# Designing a minibinder for biotin carboxyl carrier protein

The target is the biotin carboxyl carrier protein of acetyl-CoA carboxylase from the PVC group.

Target sequence: MDFKDIKKIVELMDEHGLSQFMLEQDETKLELKKGGDVDVAAISQLMASAPAPAAVPAAAPATAPAGAAPDPEPSGLPAGTEEITSPMVGTFYTASAPDADAFVKVGDRVSADTTVCIVEAMKVMNEIQAEIAGEIVEILVENGTAVQFGEPLFRVKTS

Starting binder: SSYYEREQFKKILREQLKEKAKKNGVPIDENSKRVVEFLVNILGKDEDPAEVMRFMKRIRDVFVDGKTIILILN

A model of the two together, with the target as the first chain:
């Protein structure tokens, strides 16, 4: 089983209007459900509705909800600000060569097709375009630093 | 190296799946970690990260119940 199989199943669900598919491998089940109006409580109850003996132990887990609280970010994005994210894993470079000037600086205006950085993966340098128009307000990653898929690289004021 | 890049990608997938599951009250226990890791290995095995991330964006909700992982898709 690999991702290509999952992708094909999802495409078939879209094409034929299937709303549910279940797959089992290695004692693990993967269930895919499509639904614009799926009731979360109904799903939880369906999974909990296995036939049970007459006695149910009433163990209330006294767990304080101390998971990662949604910590208020100290500075949410200002209105009209967007981020340019990395489309791939690699090493972030601000210029085409170690001795070259950076593609962009804080305060520079960019267009959607402006190259803002390079991400090097497997010895291939990939030029990353802004894909949005606006003014660079912050560079979030240092030159020569490893970046992850979807990691914010730049903040851009679009309006 | 490609191995390093693949392991970094799996780390991203794992964190995103955990966050989606946490949003729906799924506890972070050994069973939830095991079924999430099962999905991460399937998704991270593919060589096309852009396609995998597109699929991840379709996932609205993640639930884990026993040995079952349930993905609610848009």
């Amino acid at each position: 089983m690999d991702f290509k199989d999952i992708k094909k199943i999802v495409e078939l669900m879209d094409e034929h209007g299937l709303s549910q598919f279940m797959l089992e491998q290695d004692e693990t089940k993967l269930e895919l459900k499509k639904g614009g109006d799926v009731d979360v409580a109904a799903i939880s109850q369906l999974m909990a509705s296995a036939p049970a003996p007459a006695a149910v132990p009433a163990a209330a887990p006294a767990t304080a909800p101390a998971g990662a609280a949604p910590d208020p970010e100290p500075s949410g994005l200002p209105a009209g600000t967007e981020e340019i994210t990395s489309p791939m894993v690699g090493t972030f470079y601000t210029a085409s060569a170690p001795d070259a000037d950076a593609f962009v600086k804080v305060g520079d205006r960019v267009s959607a097709d402006t190259t803002v950085c390079i991400v090097e993966a497997m010895k291939v340098m990939n030029e990353i375009q802004a894909e949005i128009a606006g003014e660079i307000v912050e560079i979030l990653v240092e030159n020569g630093t490893a970046v992850q898929f979807g990691e914010p690289l730049f903040r851009v004021k679009t309006s | 190296s490609s191995y390093y890049e693949r392991e970094q990608f799996k780390k991203i997938l794992r964190e995103q799946l955990k966050e989606k599951a946490k949003k729906n009250g799924v506890p972070i226990d050994e069973n939830s970690k095991r079924v999430v890791e099962f999905l991460v290995n399937i998704l991270g095995k593919d060589e096309d990260p852009a396609e995998v991330m597109r699929f991840m964006k379709r996932i609205r909700d993640v639930f884990v119940d026993g040995k079952t992982i349930i993905l609610i898709l848009n």

Every structure and binding effect here is computed rather than measured, and any of them may be mistaken.

## Design 1

Problem: What happens when the starting binder takes E to Y at position 15, K to R at position 22 and P to Y at position 49?

Solution: The design is predicted to improve binding and becomes the parent. None of the old residues touches the target steadily. In a shifted pose, Y15 lies against target P87, M88 and I128 and hydrogen-bonds to the Q129 backbone. Binder R22 forms a salt bridge with target D113, and Y49 meets target M122. Any of these replacements could contribute.

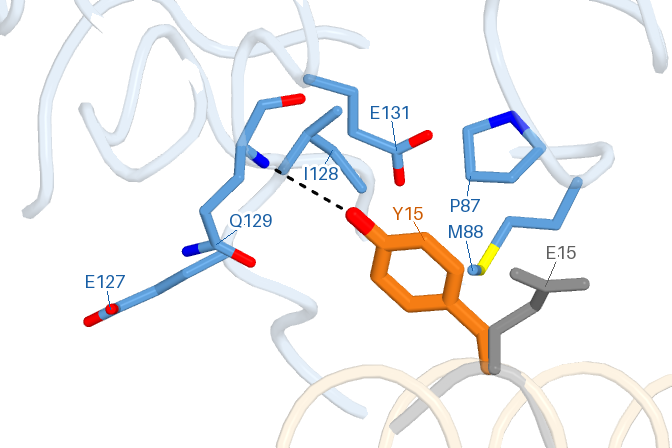
E to Y at position 15, with the old binder overlaid on the new pose, the old side chain gray, the new orange, and target P87, M88, I128 and Q129 blue. Only one of the repeated predictions is pictured each time, with dashes for its possible hydrogen bonds; some don't hold up in repeat predictions, and the text doesn't count them.

## Design 2

Problem: How does the parent respond to Y to A at position 15, R to Q at position 34 and D to N at position 46?

Solution: This design ranks lower, so the parent stays. A15 loses the tyrosine's contacts, the pose moves, and binder R22 parts from target D113. Binder position 34 has no steady contact either way, and N46 still touches target F3, making the missing ring the likeliest cause.

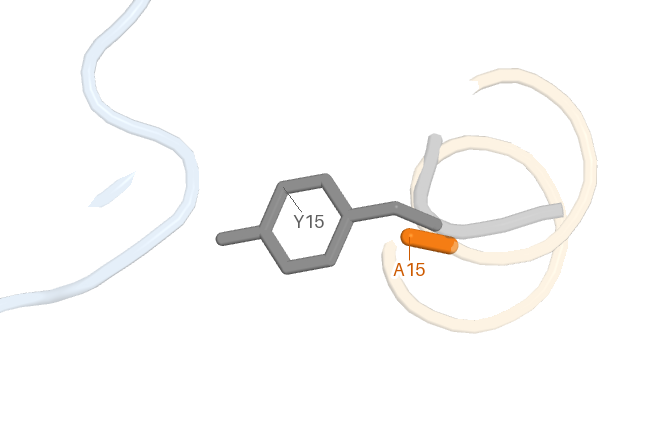
Y to A at position 15, with the old binder overlaid on the new pose.

## Design 3

Problem: What follows from Q to A at position 8, F to W at position 38 and I to L at position 69?

Solution: The design ranks about level with the parent, which is retained. The pose shifts and A8 gives up target V89 and M122. W38 trades target Q25 for L30, while L69 keeps the backbone hydrogen bonds to target K29 and E31. Gains and losses may cancel, or each may matter little.

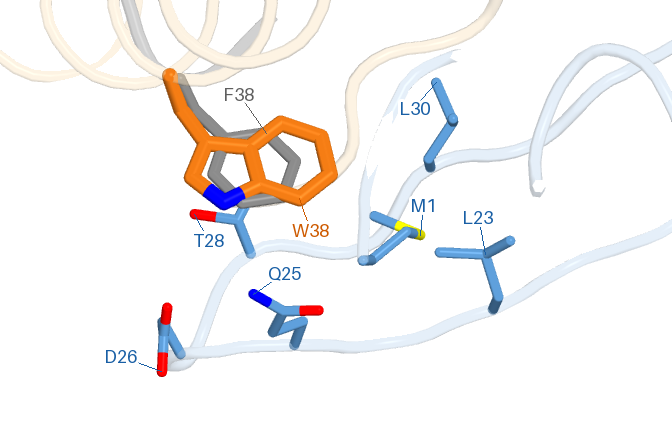
F to W at position 38 near target M1, Q25, T28 and L30, with the old binder overlaid on the new pose.

## Design 4

Problem: Where do D to E at position 46 and K to N at position 67 leave the binder?

Solution: It scores about the same, and neither replacement is kept. E46 still rests on target F3. N67 loses the packing and salt bridge with target E27 but preserves the backbone hydrogen bond to target K29, suggesting that this charge pair is dispensable.

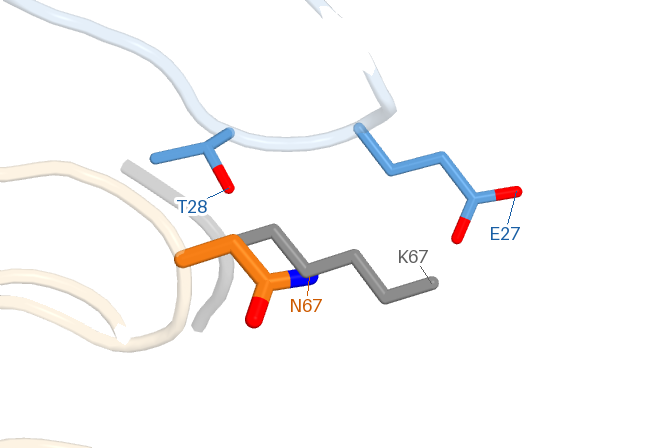
K to N at position 67, beside target E27 and T28.

## Design 5

Problem: What does L to M at position 73 do on its own?

Solution: Predicted binding is essentially unchanged, and the parent stands. The side chain exchanges target V10 for K33, while its backbone remains bonded to target K33 and G35. Either hydrophobic residue seems able to support this strand pairing.

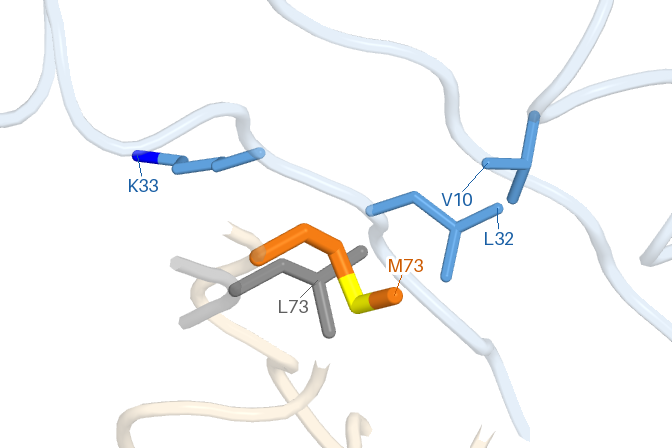
L to M at position 73, with target V10, L32 and K33.

## Design 6

Problem: How does a design fare with L to I at position 39, I to Y at position 70 and L to Y at position 71?

Solution: It scores far below the parent and is dropped. In the parent, L39 only grazes the target, I70 lies against target E31 and K33, and L71 contacts target L30 and L32 while pairing with that strand. The variant cannot be placed reliably, so its contacts are unknown. Bulky tyrosines may disrupt the pairing, but no replacement is isolated.

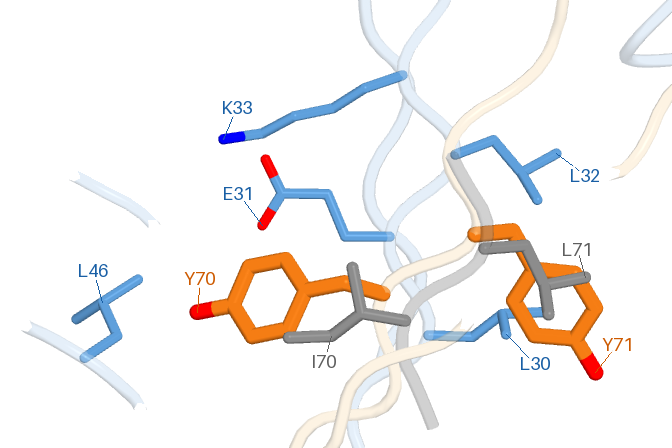
L to Y at position 71 and I to Y at position 70, near target L30, E31, L32 and K33.

## Design 7

Problem: What should we expect from F to L at position 9, Y to R at position 15 and L to F at position 73?

Solution: The combination is predicted to impair binding and is set aside. As the pose shifts, L9 loses target M122 and R15 keeps none of the tyrosine's contacts. F73 retains target V10 and adds L32, so the trouble probably lies with the replacements in the binder's first helix.

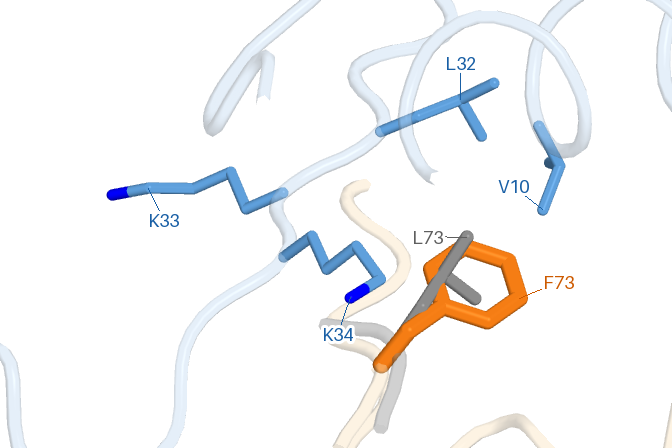
L to F at position 73 near target V10, L32 and K33, with the old binder overlaid on the new pose.

## Design 8

Problem: What is the effect of E to R at position 19 together with V to L at position 35?

Solution: This design is expected to be a stronger binder and becomes the parent. Binder E19 sits near target E131, another negative charge, whereas R19 rests against target Q129. L35 touches target T28 just as valine does. Relief of repulsion is a plausible explanation, although the leucine may also contribute.

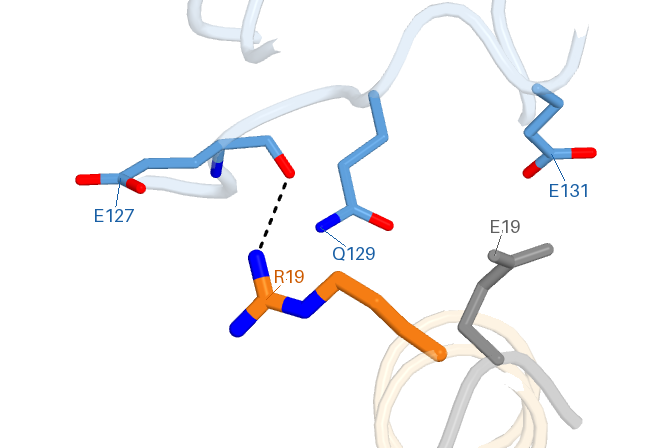
E to R at position 19, with target E127, Q129 and E131.

## Design 9

Problem: How does K to D at position 11 affect the ranking?

Solution: The design ranks higher and takes over as parent. Binder K11 leans on target F149, while D11 only brushes P87, M88 and F149, so local contacts do not explain the result. Farther along the helix, binder R22 gains packing and a hydrogen bond to the backbone of target A112. Perhaps the helix settles more favorably.

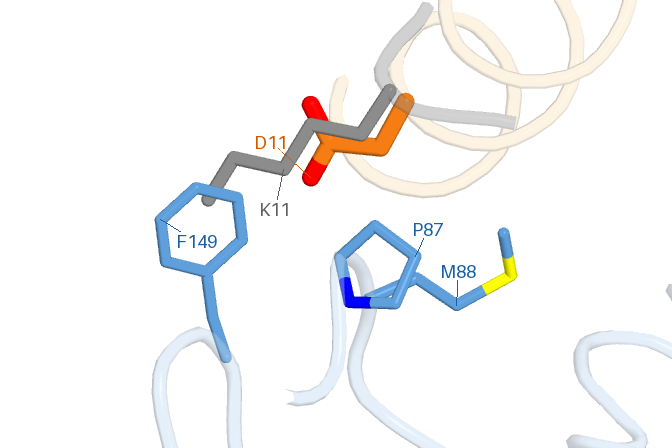
K to D at position 11, near target P87, M88 and F149.

## Design 10

Problem: What comes of I to V at position 42?

Solution: The design scores roughly level, and the parent keeps its isoleucine. Valine maintains the contact with target D2 and also touches M1. A slightly smaller branched side chain apparently serves equally well here.

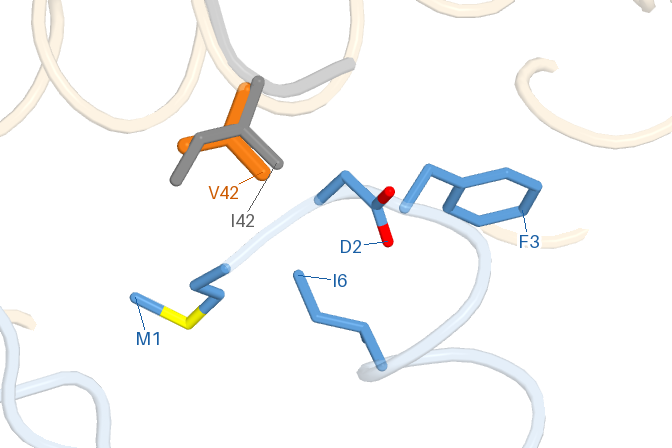
I to V at position 42, with target M1, D2, F3 and I6.

## Design 11

Problem: What does reversing a charge, R to D at position 58, do?

Solution: Expected binding hardly changes, and the parent remains. Aspartate forfeits the salt bridge with target D14 but also removes a positive charge near target K34. These effects may offset each other, so both neighbors deserve attention when judging a charge replacement.

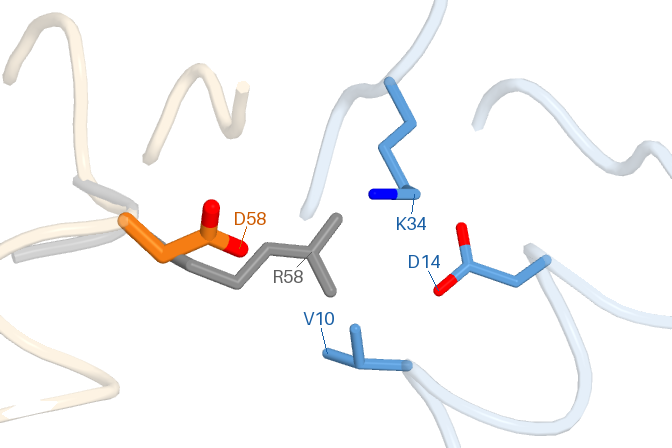
R to D at position 58, near target V10, D14 and K34.

## Design 12

Problem: How does the binder fare with D to G at position 46?

Solution: It ranks alongside the parent, and glycine is not adopted. This loop position loses most of its contact with target F3. Elsewhere, binder K18 gains a salt bridge with target E131 while R22 releases target A112. As design 4 also suggests, aspartate seems unnecessary here.

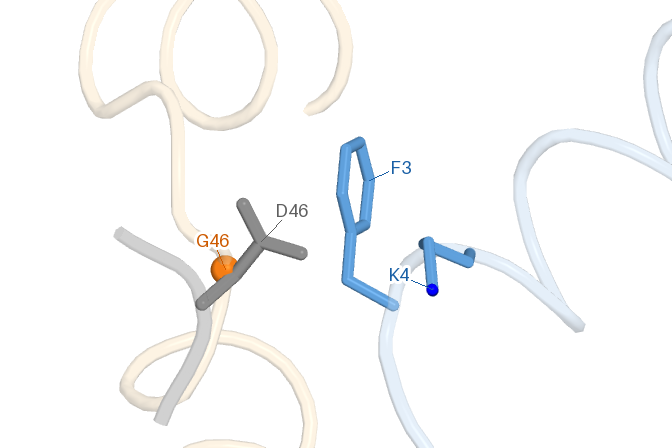
D to G at position 46, beside target F3 and K4.

## Design 13

Problem: What results from F to M at position 63 and D to G at position 65?

Solution: No clear change in binding is predicted, so the parent stays. Like phenylalanine, M63 covers target V40, I43, S44 and M47, and binder position 65 only skims M47 in either form. This largely hydrophobic patch appears not to require an aromatic ring.

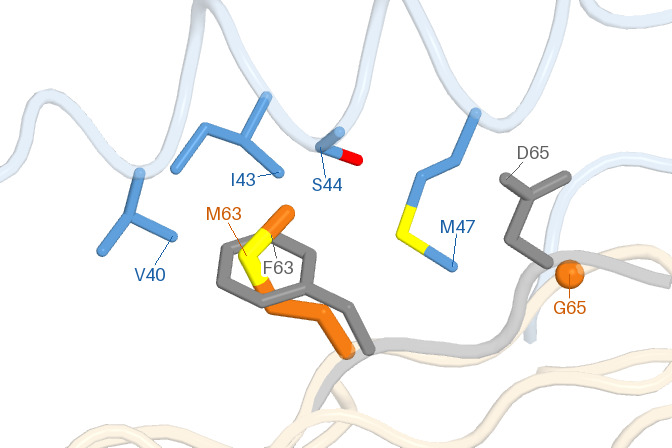
F to M at position 63 and D to G at position 65, with target V40, I43, S44 and M47.

## Design 14

Problem: Where does I to E at position 12 place the design?

Solution: It ranks far lower than the parent and is discarded. Binder I12 nestles against target A121 and M122, whereas E12 finds no lasting partner. Binder Y15 also loses target I128 and its hydrogen bonds to the E127 and Q129 backbones. A charge is probably costly against this nonpolar surface and may unsettle the neighboring helical turn.

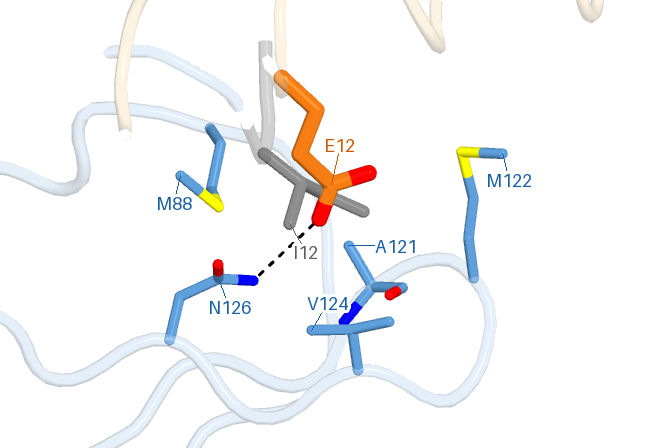
I to E at position 12, near target M88, A121, M122 and V124.

## Design 15

Problem: What happens with Y to Q at position 15 and F to S at position 38?

Solution: The result is expected to be a much weaker binder, and the parent is kept. Q15 makes no steady contact in place of the tyrosine's. S38 touches and hydrogen-bonds to target T28 but loses M1 and Q25. Removing rings from separate patches may compound the damage, though their shares cannot be separated.

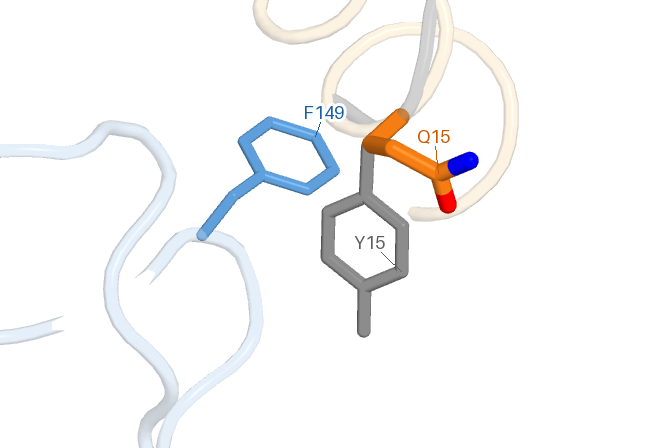
Y to Q at position 15 near target F149, with the old binder overlaid on the new pose.

## Design 16

Problem: What does Y to L at position 15 do alone?

Solution: The design scores below the parent, so tyrosine stays. Leucine retains target P87 but loses M88, I128 and the hydrogen bonds to the target backbone. Binder R22 also leaves target A112 and D113, and extra packing by binder Q8 and I12 apparently does not compensate. Hydrophobicity alone seems insufficient without tyrosine's reach and hydroxyl group.

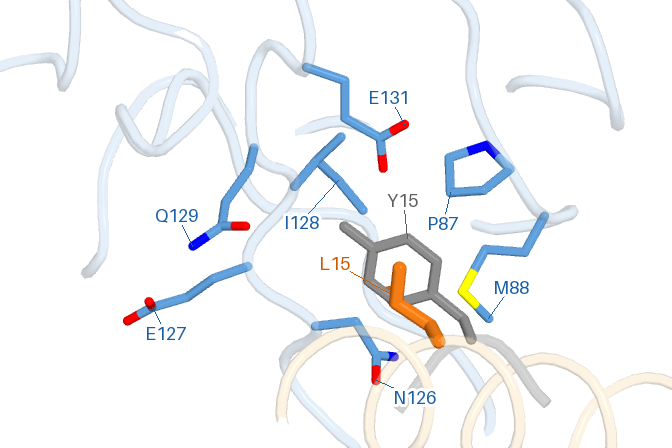
Y to L at position 15, with target P87, M88, E127, I128 and Q129.

## What the target wants from a binder

Design 9 is the best overall and ranks far higher than the start. It carries D11, Y15, R19, R22, L35 and Y49.

Final binder: SSYYEREQFKDILRYQLKRKARKNGVPIDENSKRLVEFLVNILGKDEDYAEVMRFMKRIRDVFVDGKTIILILN

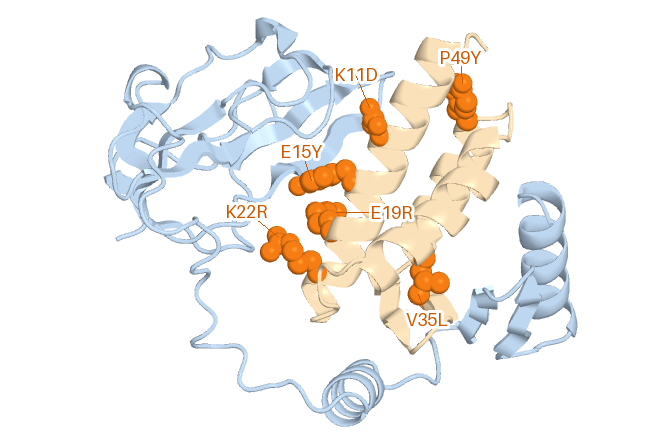
The final complex, with the target pale blue, the binder pale orange and the side chains that differ from the start as orange spheres.

The predictions favor a first helix with a hydrophobic residue at position 12, against target A121 and M122, and tyrosine at position 15, combining packing on target P87, M88 and I128 with hydrogen bonds to the backbone. Single replacements support both choices, as well as aspartate over lysine at position 11. Binder R19 and R22 complement target E127 and D113, and Y49 meets target M122, although these residues arrive only in combinations.

The favored designs also pair binder residues 67 to 73 with the target backbone from K29 to G35, keeping aliphatic side chains at positions 70 and 71. They place an aromatic residue at position 38 against target M1 and T28, and a hydrophobic one at 63 against target V40 and I43. Binder L43, V52 and F55 surround target F3, though they go untested. Binder positions 42, 46, 58, 67 and 73 allow some variation.

The predictions argue against a negative charge at position 12, against giving up tyrosine at 15 and, less certainly, against glutamate at 19, serine at 38 or tyrosines at 70 and 71.